# Mutating a minibinder against UPF0398 protein lhv_1265

A helical tyrosine, offering both a ring to pack against and a hydroxyl for hydrogen bonding, marks the site studied here on UPF0398 protein lhv_1265 from Lactobacillus helveticus.

Target sequence: MQRLWVTGYRSYELNVFGDKDPKIIIIKYALKNYFKGLLENDQLDWIITGANLGVEQWTAEVGLELGQKYPLRTSIMIPYEKFADRWNENNQTKFLNLKERVDFFASTSNLPYQNPVQLRNYQNFMLQHTDRALMVYDTEHPGKSKYDYNLIQKYQKAEEYPLDLIDFYDLQDVAEEYQEAHQRNYFSE

Starting 93-residue minibinder: MSLEEILEDAERLERELDEIDKKDPEDWRPPDEQIDETKARMRYNVQIIRRRVRRLETGSSEDPAEDARKVRESYESLKALAERLKRLRAERQ

In silico complex, binder last:
């Protein structure tokens, strides 16, 4: 049983404010390529991610797509109840749609948000119930998932727990690969 | 307003965001994605304004009328976002 924890930037940390942003296509292509590489070597059974807008939700979408062709299951874990209740209506709809579609959905706390301990318990749960991690994250451009990155590094001092990063240089390479395959230019402004 | 005045005001608003961020610890985690998104949108509009004004000033703009239009559009968005941030932060108190 190979269980992969996937996390990374929120969409707005990448300046992605709408569903039509071409950066979404490139990031999902990078995720899909990574997952396919593992699947074709029988090294991936579960994707386990959070529900944050951005990398986590895009991961769930890719995992569900690949699950139509591969024996791959996708789980979403949240750190507390009513996780998206204060989100705007459009984003609540996205969250609920994924919740209904994933193979497993659960909260590590049975209460709404009360204090940061719930977030730390969530992170520990994710480490203890996965075998390795993938992050869409660049250490030179810290974001909210820096706490996940730092906790994984600390965990690696005592446990064998592989971590792969897809950073901005990797995403630029993926964008060039995608452009050659599809003859488009996505990251020029 | 001139494009120079727009840039000056955008950079003033960016400095105000920087001061807000210094007072809100990064490891503080209130679940307020609307505030965080609003801040991110403001910084993005400041970047657009700065980049396009630079193009106009250096003569490297391929379409100066479009660059000027986009600067003004981004500035109107930035002002609306600043008011939204004030409202959202007041609601947190």
């Amino acid at each position: 049983m190979q269980r992969l924890w996937v996390t990374g930037y929120r969409s707005y940390e990448l300046n992605v404010f709408g569903d039509k942003d071409p950066k979404i296509i490139i990031i999902k292509y990078a995720l899909k390529n990574y997952f396919k590489g593992l699947l074709e070597n029988d090294q991936l059974d579960w994707i386990i991610t959070g529900a944050n807008l951005g990398v986590e939700q895009w991961t769930a979408e890719v995992g569900l797509e690949l699950g139509q062709k591969y024996p791959l299951r996708t789980s979403i874990m949240i750190p507390y109840e009513k996780f998206a209740d204060r989100w705007n209506e459009n984003n609540q709809t996205k969250f609920l749609n994924l919740k209904e579609r994933v193979d497993f959905f659960a909260s590590t706390s049975n209460l709404p948000y009360q204090n940061p301990v719930q977030l730390r318990n969530y992170q520990n749960f994710m480490l203890q119930h996965t075998d390795r991690a993938l992050m869409v994250y660049d250490t030179e451009h810290p974001g909210k998932s820096k706490y996940d990155y730092n906790l994984i590094q600390k965990y690696q001092k005592a446990e064998e727990y592989p971590l792969d990063l897809i950073d901005f240089y990797d995403l630029q390479d993926v964008a060039e690969e995608y452009q050659e395959a599809h003859q488009r230019n996505y990251f020029s402004e | 307003m001139s494009l120079e005045e727009i840039l000056e005001d955008a950079e003033r608003l960016e400095r105000e965001l920087d001061e807000i961020d210094k007072k809100d610890p990064e490891d503080w985690r209130p679940p307020d994605e609307q505030i965080d998104e609003t801040k991110a949108r403001m910084r993005y509009n400041v970047q657009i304004i700065r980049r396009r004004v630079r193009r106009l000033e250096t003569g490297s703009s391929e379409d100066p009328a479009e660059d000027a239009r986009k600067v003004r559009e981004s500035y109107e968005s930035l002002k609306a976002l600043a008011e939204r941030l004030k409202r959202l932060r007041a609601e947190r108190q």

That tyrosine is the target's Y12. The binder's second helix lies across it and the target's F17, while the preceding loop reaches the target's R86, Y113 and K146. Every structure here is predicted, and every binding outcome is inferred from those structures without measurement. Each round mutates the reference, meaning the best design so far.

## Round 1: E33V and R51Y

What do E33V and R51Y, both in helix 2, do to the starting design?

Predicted binding is far weaker, and neither is kept. Binder E33 rests against target W87 beforehand, while R51 has no stable partner. The mutant cannot be placed reliably on the target. Losing E33 is a plausible cause, but the mutations are not tested separately.

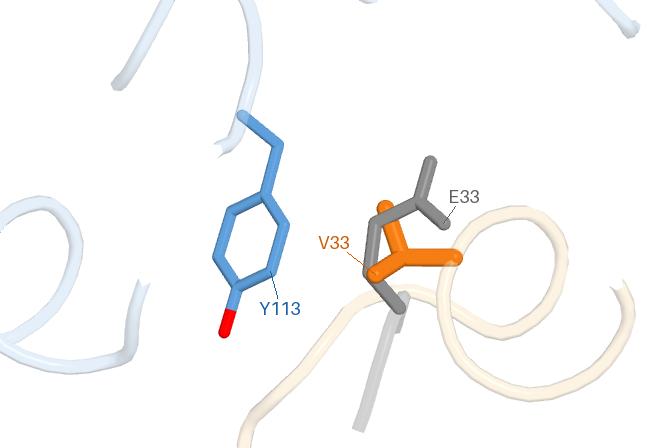
E33V near target Y113, with the old binder overlaid on the new pose (old side chain gray, new orange, target residues blue). These views use one predicted model apiece and draw its polar contacts as dashes; the text follows the consensus of the predictions, so the two can differ.

## Round 2: Q34E and Q47K

How does charging two helix 2 glutamines, with Q34E and Q47K, affect the design?

It comes out slightly ahead in the prediction and becomes the reference. Binder position 34 trades a hydrogen bond to the backbone of target R86 for a glancing contact, and position 47 stops brushing target N15. An acid may suit the nearby arginine, but the contacts do not explain the gain.

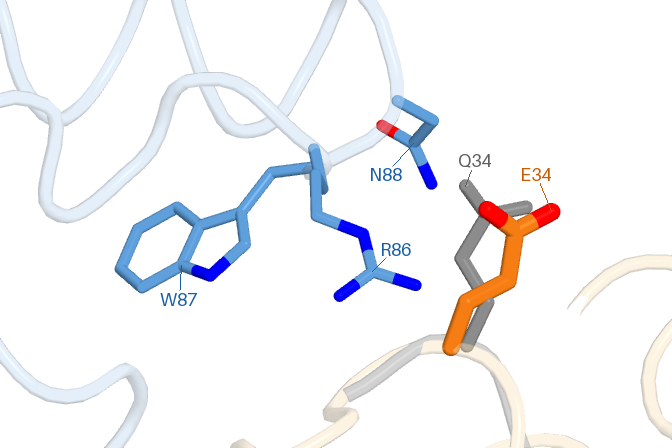
Q34E beside target R86, W87 and N88.

## Round 3: D27L, W28M and P31R

What follows from rewriting the loop with D27L, W28M and P31R?

Predicted binding is reduced, so the reference stands. The backbone of binder L27 hydrogen-bonds to target Y147, and M28 settles against target L119 and Y147, where the old residues made only faint contacts. However, P31's packing on target Y113 gives way to an arginine near target K144. That repulsion may outweigh the additions.

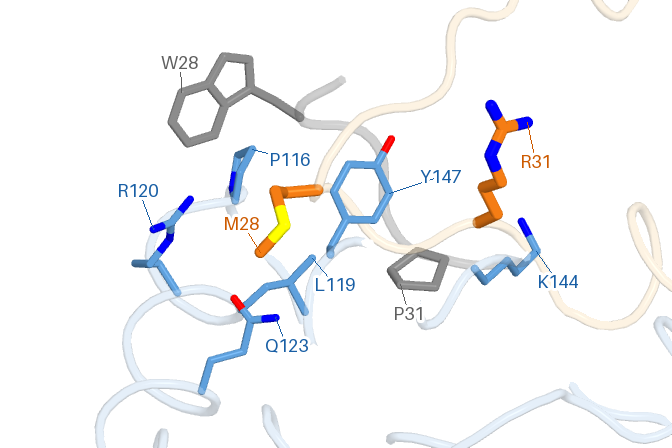
W28M and P31R, overlaid in the new pose, with target L119, K144 and Y147.

## Round 4: W28F, R29N and D36M

Suppose loop mutations W28F and R29N accompany D36M in helix 2. What happens?

The set is predicted to be damaging and is dropped. The pose shifts, with binder F28's backbone and N29 hydrogen-bonding to target Y113. Binder M36 still meets target Y12 but cannot replace the aspartate's salt bridge to target K144, and binder E37 leaves Y12. Those losses may be responsible.

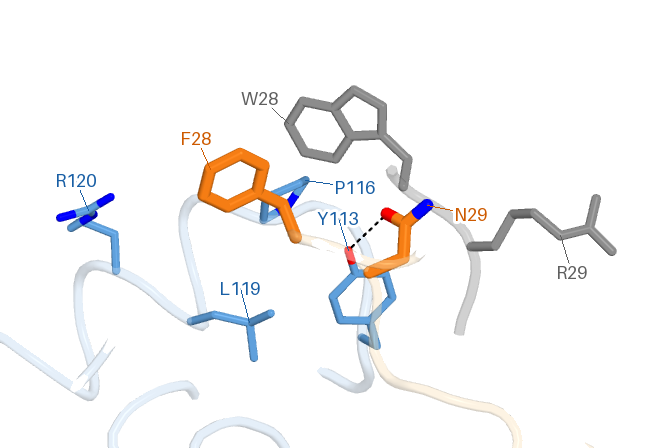
W28F and R29N, overlaid in the new pose, with target Y113 and P116.

## Round 5: R29H and A40I

How does the binder fare with R29H in the loop and A40I in helix 2?

It is predicted to bind worse, and both are discarded. Binder position 29 still grazes target Y113, and position 40 still lies against target Y12. Branched isoleucine may fit less comfortably than alanine, though the unchanged contacts leave the cause open.

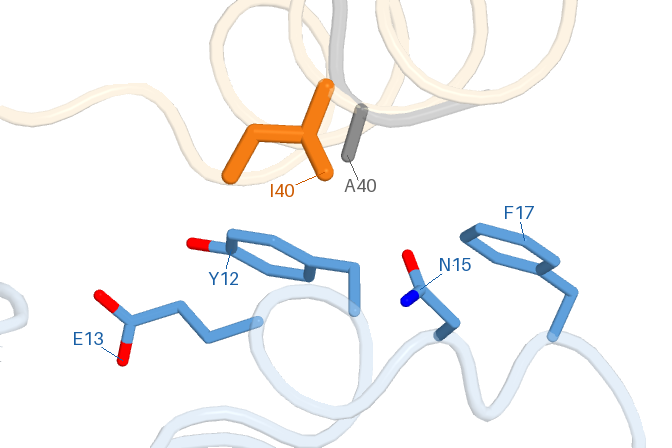
A40I with target Y12, N15 and F17.

## Round 6: E26Y and S74A

What is the effect of E26Y in the loop with S74A in helix 3?

Predicted binding is essentially unchanged, and the reference stays. Binder E26 packs against and hydrogen-bonds to target Y147, whereas Y26 only skims target P116. New packing between binder P31 and target Y80 may compensate. Position 74 has no lasting contact either way.

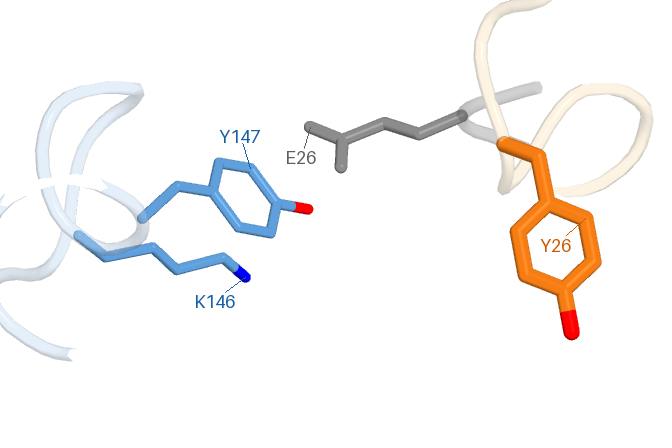
E26Y with target K146 and Y147.

## Round 7: W28V

What happens when W28V alone shrinks the loop's tryptophan?

The mutation is predicted to be advantageous and is carried forward. Binder W28 only brushes target Y113, and V28 has no consistent partner, so no new contact explains the result. Perhaps removing a bulky, little-used ring lets the loop settle more easily.

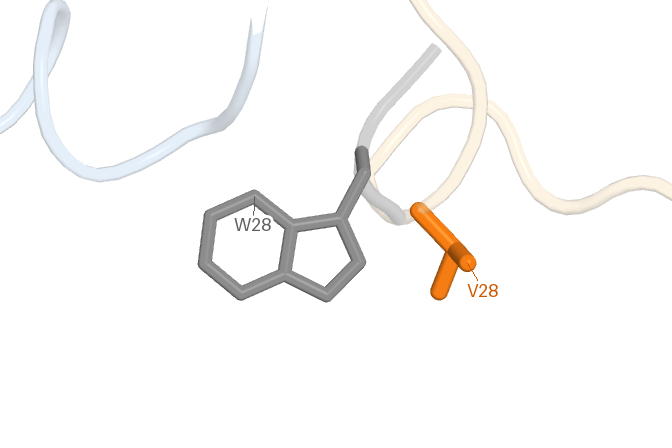
W28V, overlaid in the new pose, with no target residue close enough to draw.

## Round 8: K23A, K70R and L81S

Where do K23A in helix 1 and K70R and L81S in helix 3 leave the design?

Predicted binding is slightly stronger, and all three join the reference. None of these positions engages the target steadily before or after, and binder R41 loses its hydrogen bond to the backbone of target F17. The contacts cannot account for this small gain.

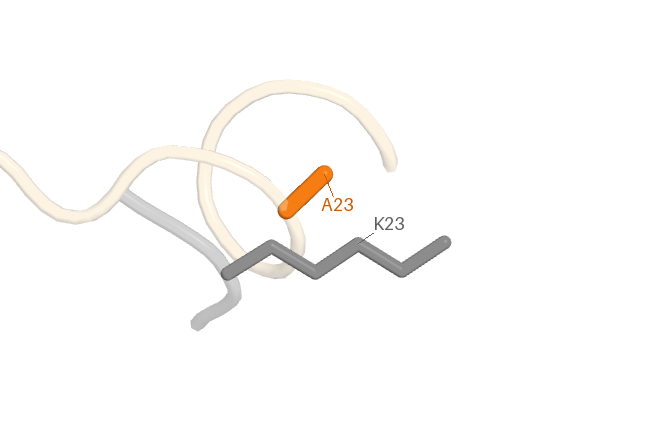
K23A, with no target residue within drawing range.

## Round 9: E33Q and Y44L

How does the design respond to E33Q and Y44L in helix 2?

Predicted binding is improved, making this the reference. Binder Q33 gives up the glutamate's hydrogen bond to target Y12, but keeps the packing on target Y12 and W87 and adds target L53. Binder D36 now hydrogen-bonds to Y12, while ceasing to pack against target K144. Binder L44 covers target N15 and F17, as the tyrosine did. A neutral amide may suit position 33's largely nonpolar surroundings, although either mutation could supply the benefit.

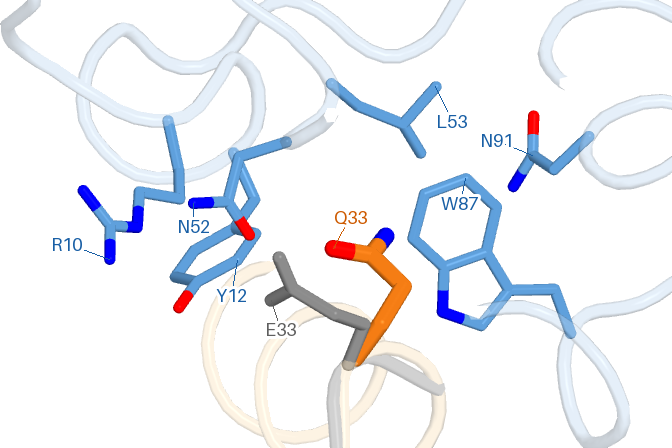
E33Q among target Y12, L53, W87 and N91.

## Round 10: Q33F, E37Y and A40M

What comes of enlarging helix 2's contact face with Q33F, E37Y and A40M?

The mutant falls far behind in the prediction and is set aside. All three original side chains touch target Y12. Their replacements meet another surface, including target F104, F125 and H129, in a different pose. The added bulk may fit poorly around Y12 while favoring a hydrophobic patch elsewhere.

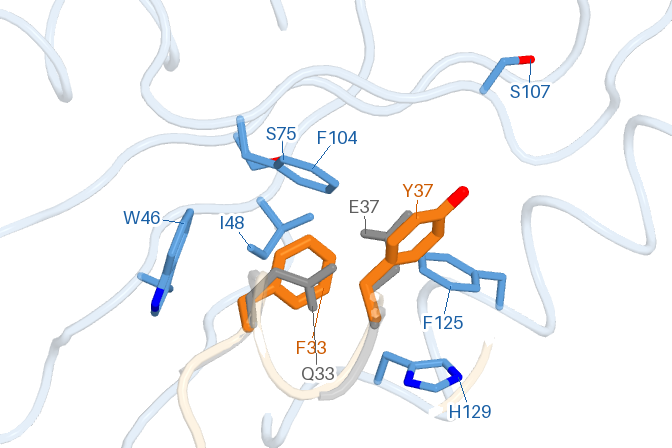
Q33F and E37Y, overlaid in the new pose, with target W46, F104, F125 and H129.

## Round 11: P30E and R70K

What do P30E in the loop and the helix 3 reversal R70K change?

They are predicted to be tolerated, with no clear gain, and are not adopted. Binder E30 retains proline's contact with target Y113 and adds a salt bridge to target R86. Possibly offsetting this, binder E26 loses its bridge to target K144, and D27 its hydrogen bond to target Y147. Position 70 remains unengaged.

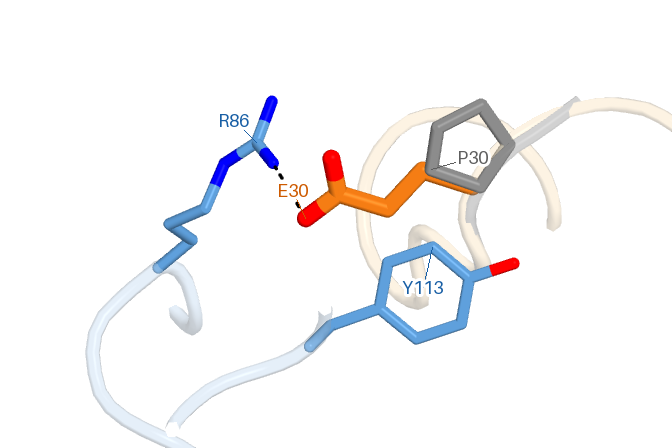
P30E with target R86 and Y113.

## Round 12: D36K, L44I and R92E

How do two charge reversals, D36K and R92E, play out alongside L44I?

The design is predicted to bind far worse, leaving the reference in place. Binder K36 still touches target Y12, but lacks the aspartate's hydrogen bond to it and salt bridge to target K144. Binder I44 scarcely reaches target N15 and F17. In helix 3, R92E removes a positive charge near target R86, but also the packing there. Disruption at 36 and 44 probably contributes, though neither is isolated.

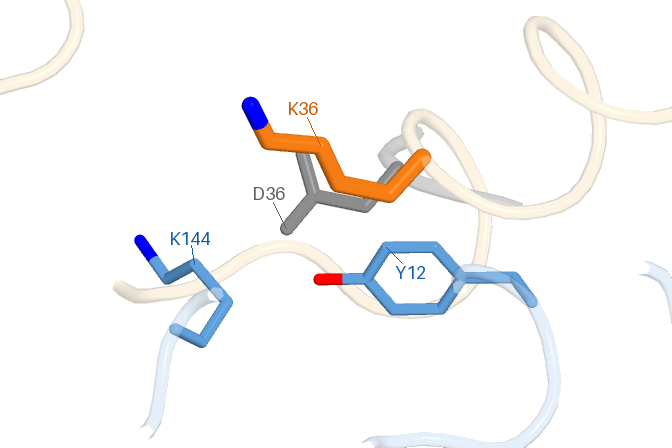
D36K with target Y12 and K144.

## Round 13: P30L and R41M

What results from P30L in the loop and R41M in helix 2?

Predicted binding is greatly reduced, and the pair is rejected. In the reference, binder P30 leans on target Y113 and R41 on target F17; the mutant has no trustworthy placement. Lost proline rigidity or altered packing at F17 might be responsible.

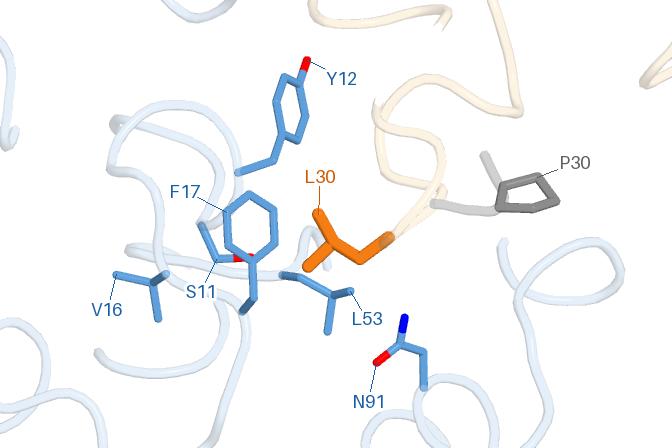
P30L, overlaid in the new pose, with target Y12, F17 and L53.

## Round 14: Q33F and E37F

What if Q33F and E37F add aromatic rings while binder A40 stays small?

Predicted binding is weaker, so neither is retained. Both positions leave target Y12 as the pose changes, with F33 meeting target I26, I27 and L171, and F37 meeting target Y9, H141 and F168. Relocation therefore does not require A40M, which suggests that paired rings here suit the original site poorly.

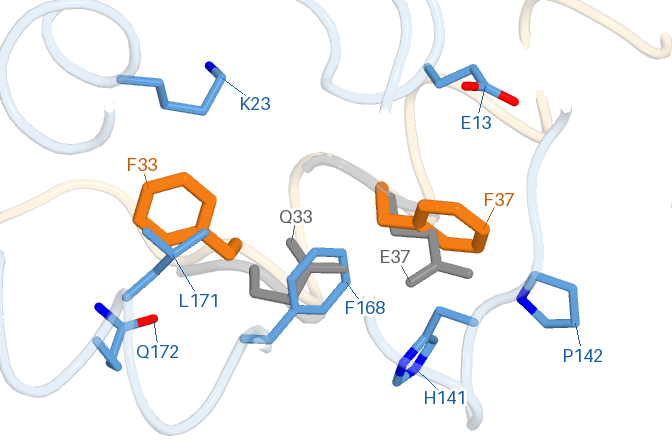
Q33F and E37F, overlaid in the new pose, with target H141, F168 and L171.

## Round 15: E26I, P30V and L44S

How do loop mutations E26I and P30V combine with L44S in helix 2?

Together they are predicted to be highly damaging, and the reference holds. Binder I26 touches target K144 without the former salt bridge, while V30 preserves packing on target Y113. Small, polar S44 keeps target F17 but loses target N15, and binder D36's hydrogen bond to target Y12 disappears. These losses may add up.

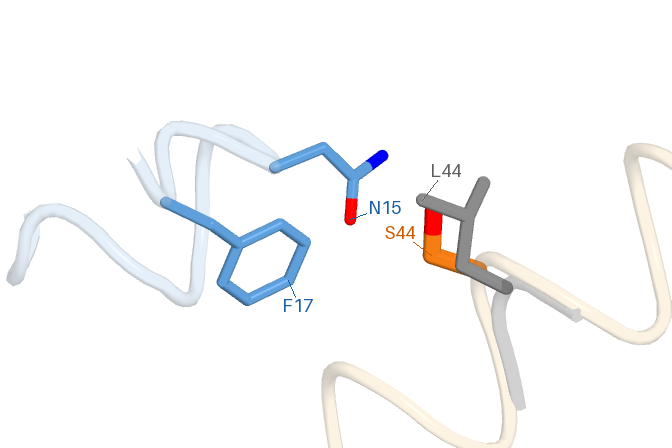
L44S with target N15 and F17.

## Round 16: R41H

What difference does R41H in helix 2 make by itself?

Predicted binding is about the same, and the reference keeps arginine. Histidine also rests against target F17, which may be why it can substitute. Binder Q33 and E34 gain hydrogen bonds to target N91 without evident benefit.

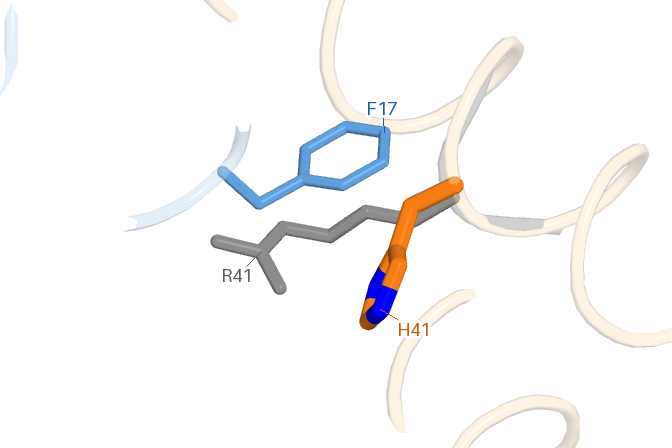
R41H beside target F17.

## What the target wants from a binder

The best design comes from round 9 and carries K23A, W28V, E33Q, Q34E, Y44L, Q47K, K70R and L81S. It is predicted to bind far better than the start, with a confidently modelled interface.

Final sequence: MSLEEILEDAERLERELDEIDKADPEDVRPPDQEIDETKARMRLNVKIIRRRVRRLETGSSEDPAEDARRVRESYESLKASAERLKRLRAERQ

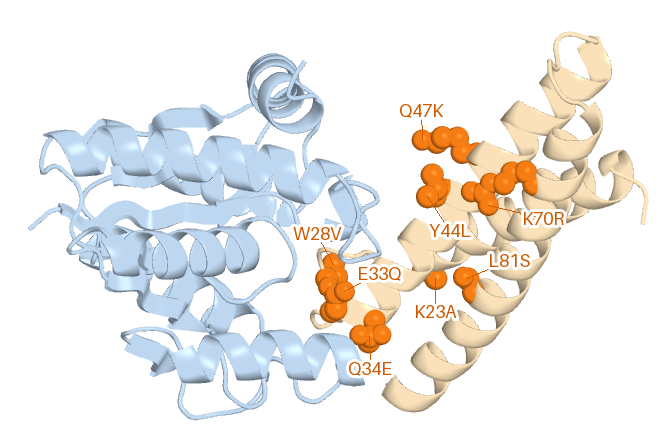
The final complex, with the target pale blue, the binder pale orange and side chains that differ from the start as orange spheres.

The predictions favor a helix fitted over target Y12 and F17. On the binder, that means glutamine at 33 against target Y12, L53 and W87, glutamate at 34 hydrogen-bonding to target N88, and aspartate at 36 linking target Y12 and K144. Glutamate at 37 and a small alanine at 40 span Y12 and F17, arginine or histidine at 41 meets F17, and leucine at 44 covers target N15 and F17.

In the binder's loop, the predictions favor valine over tryptophan at 28. The best design also retains acids at 26 and 27 for target K144 and Y147, and prolines at 30 and 31 against target Y113.

The predictions disfavor paired aromatics at binder positions 33 and 37, positive charge near target K144, loss of the acid at 36, and reduced packing at 44. These cautions come from combined mutations, so each position's share remains an inference.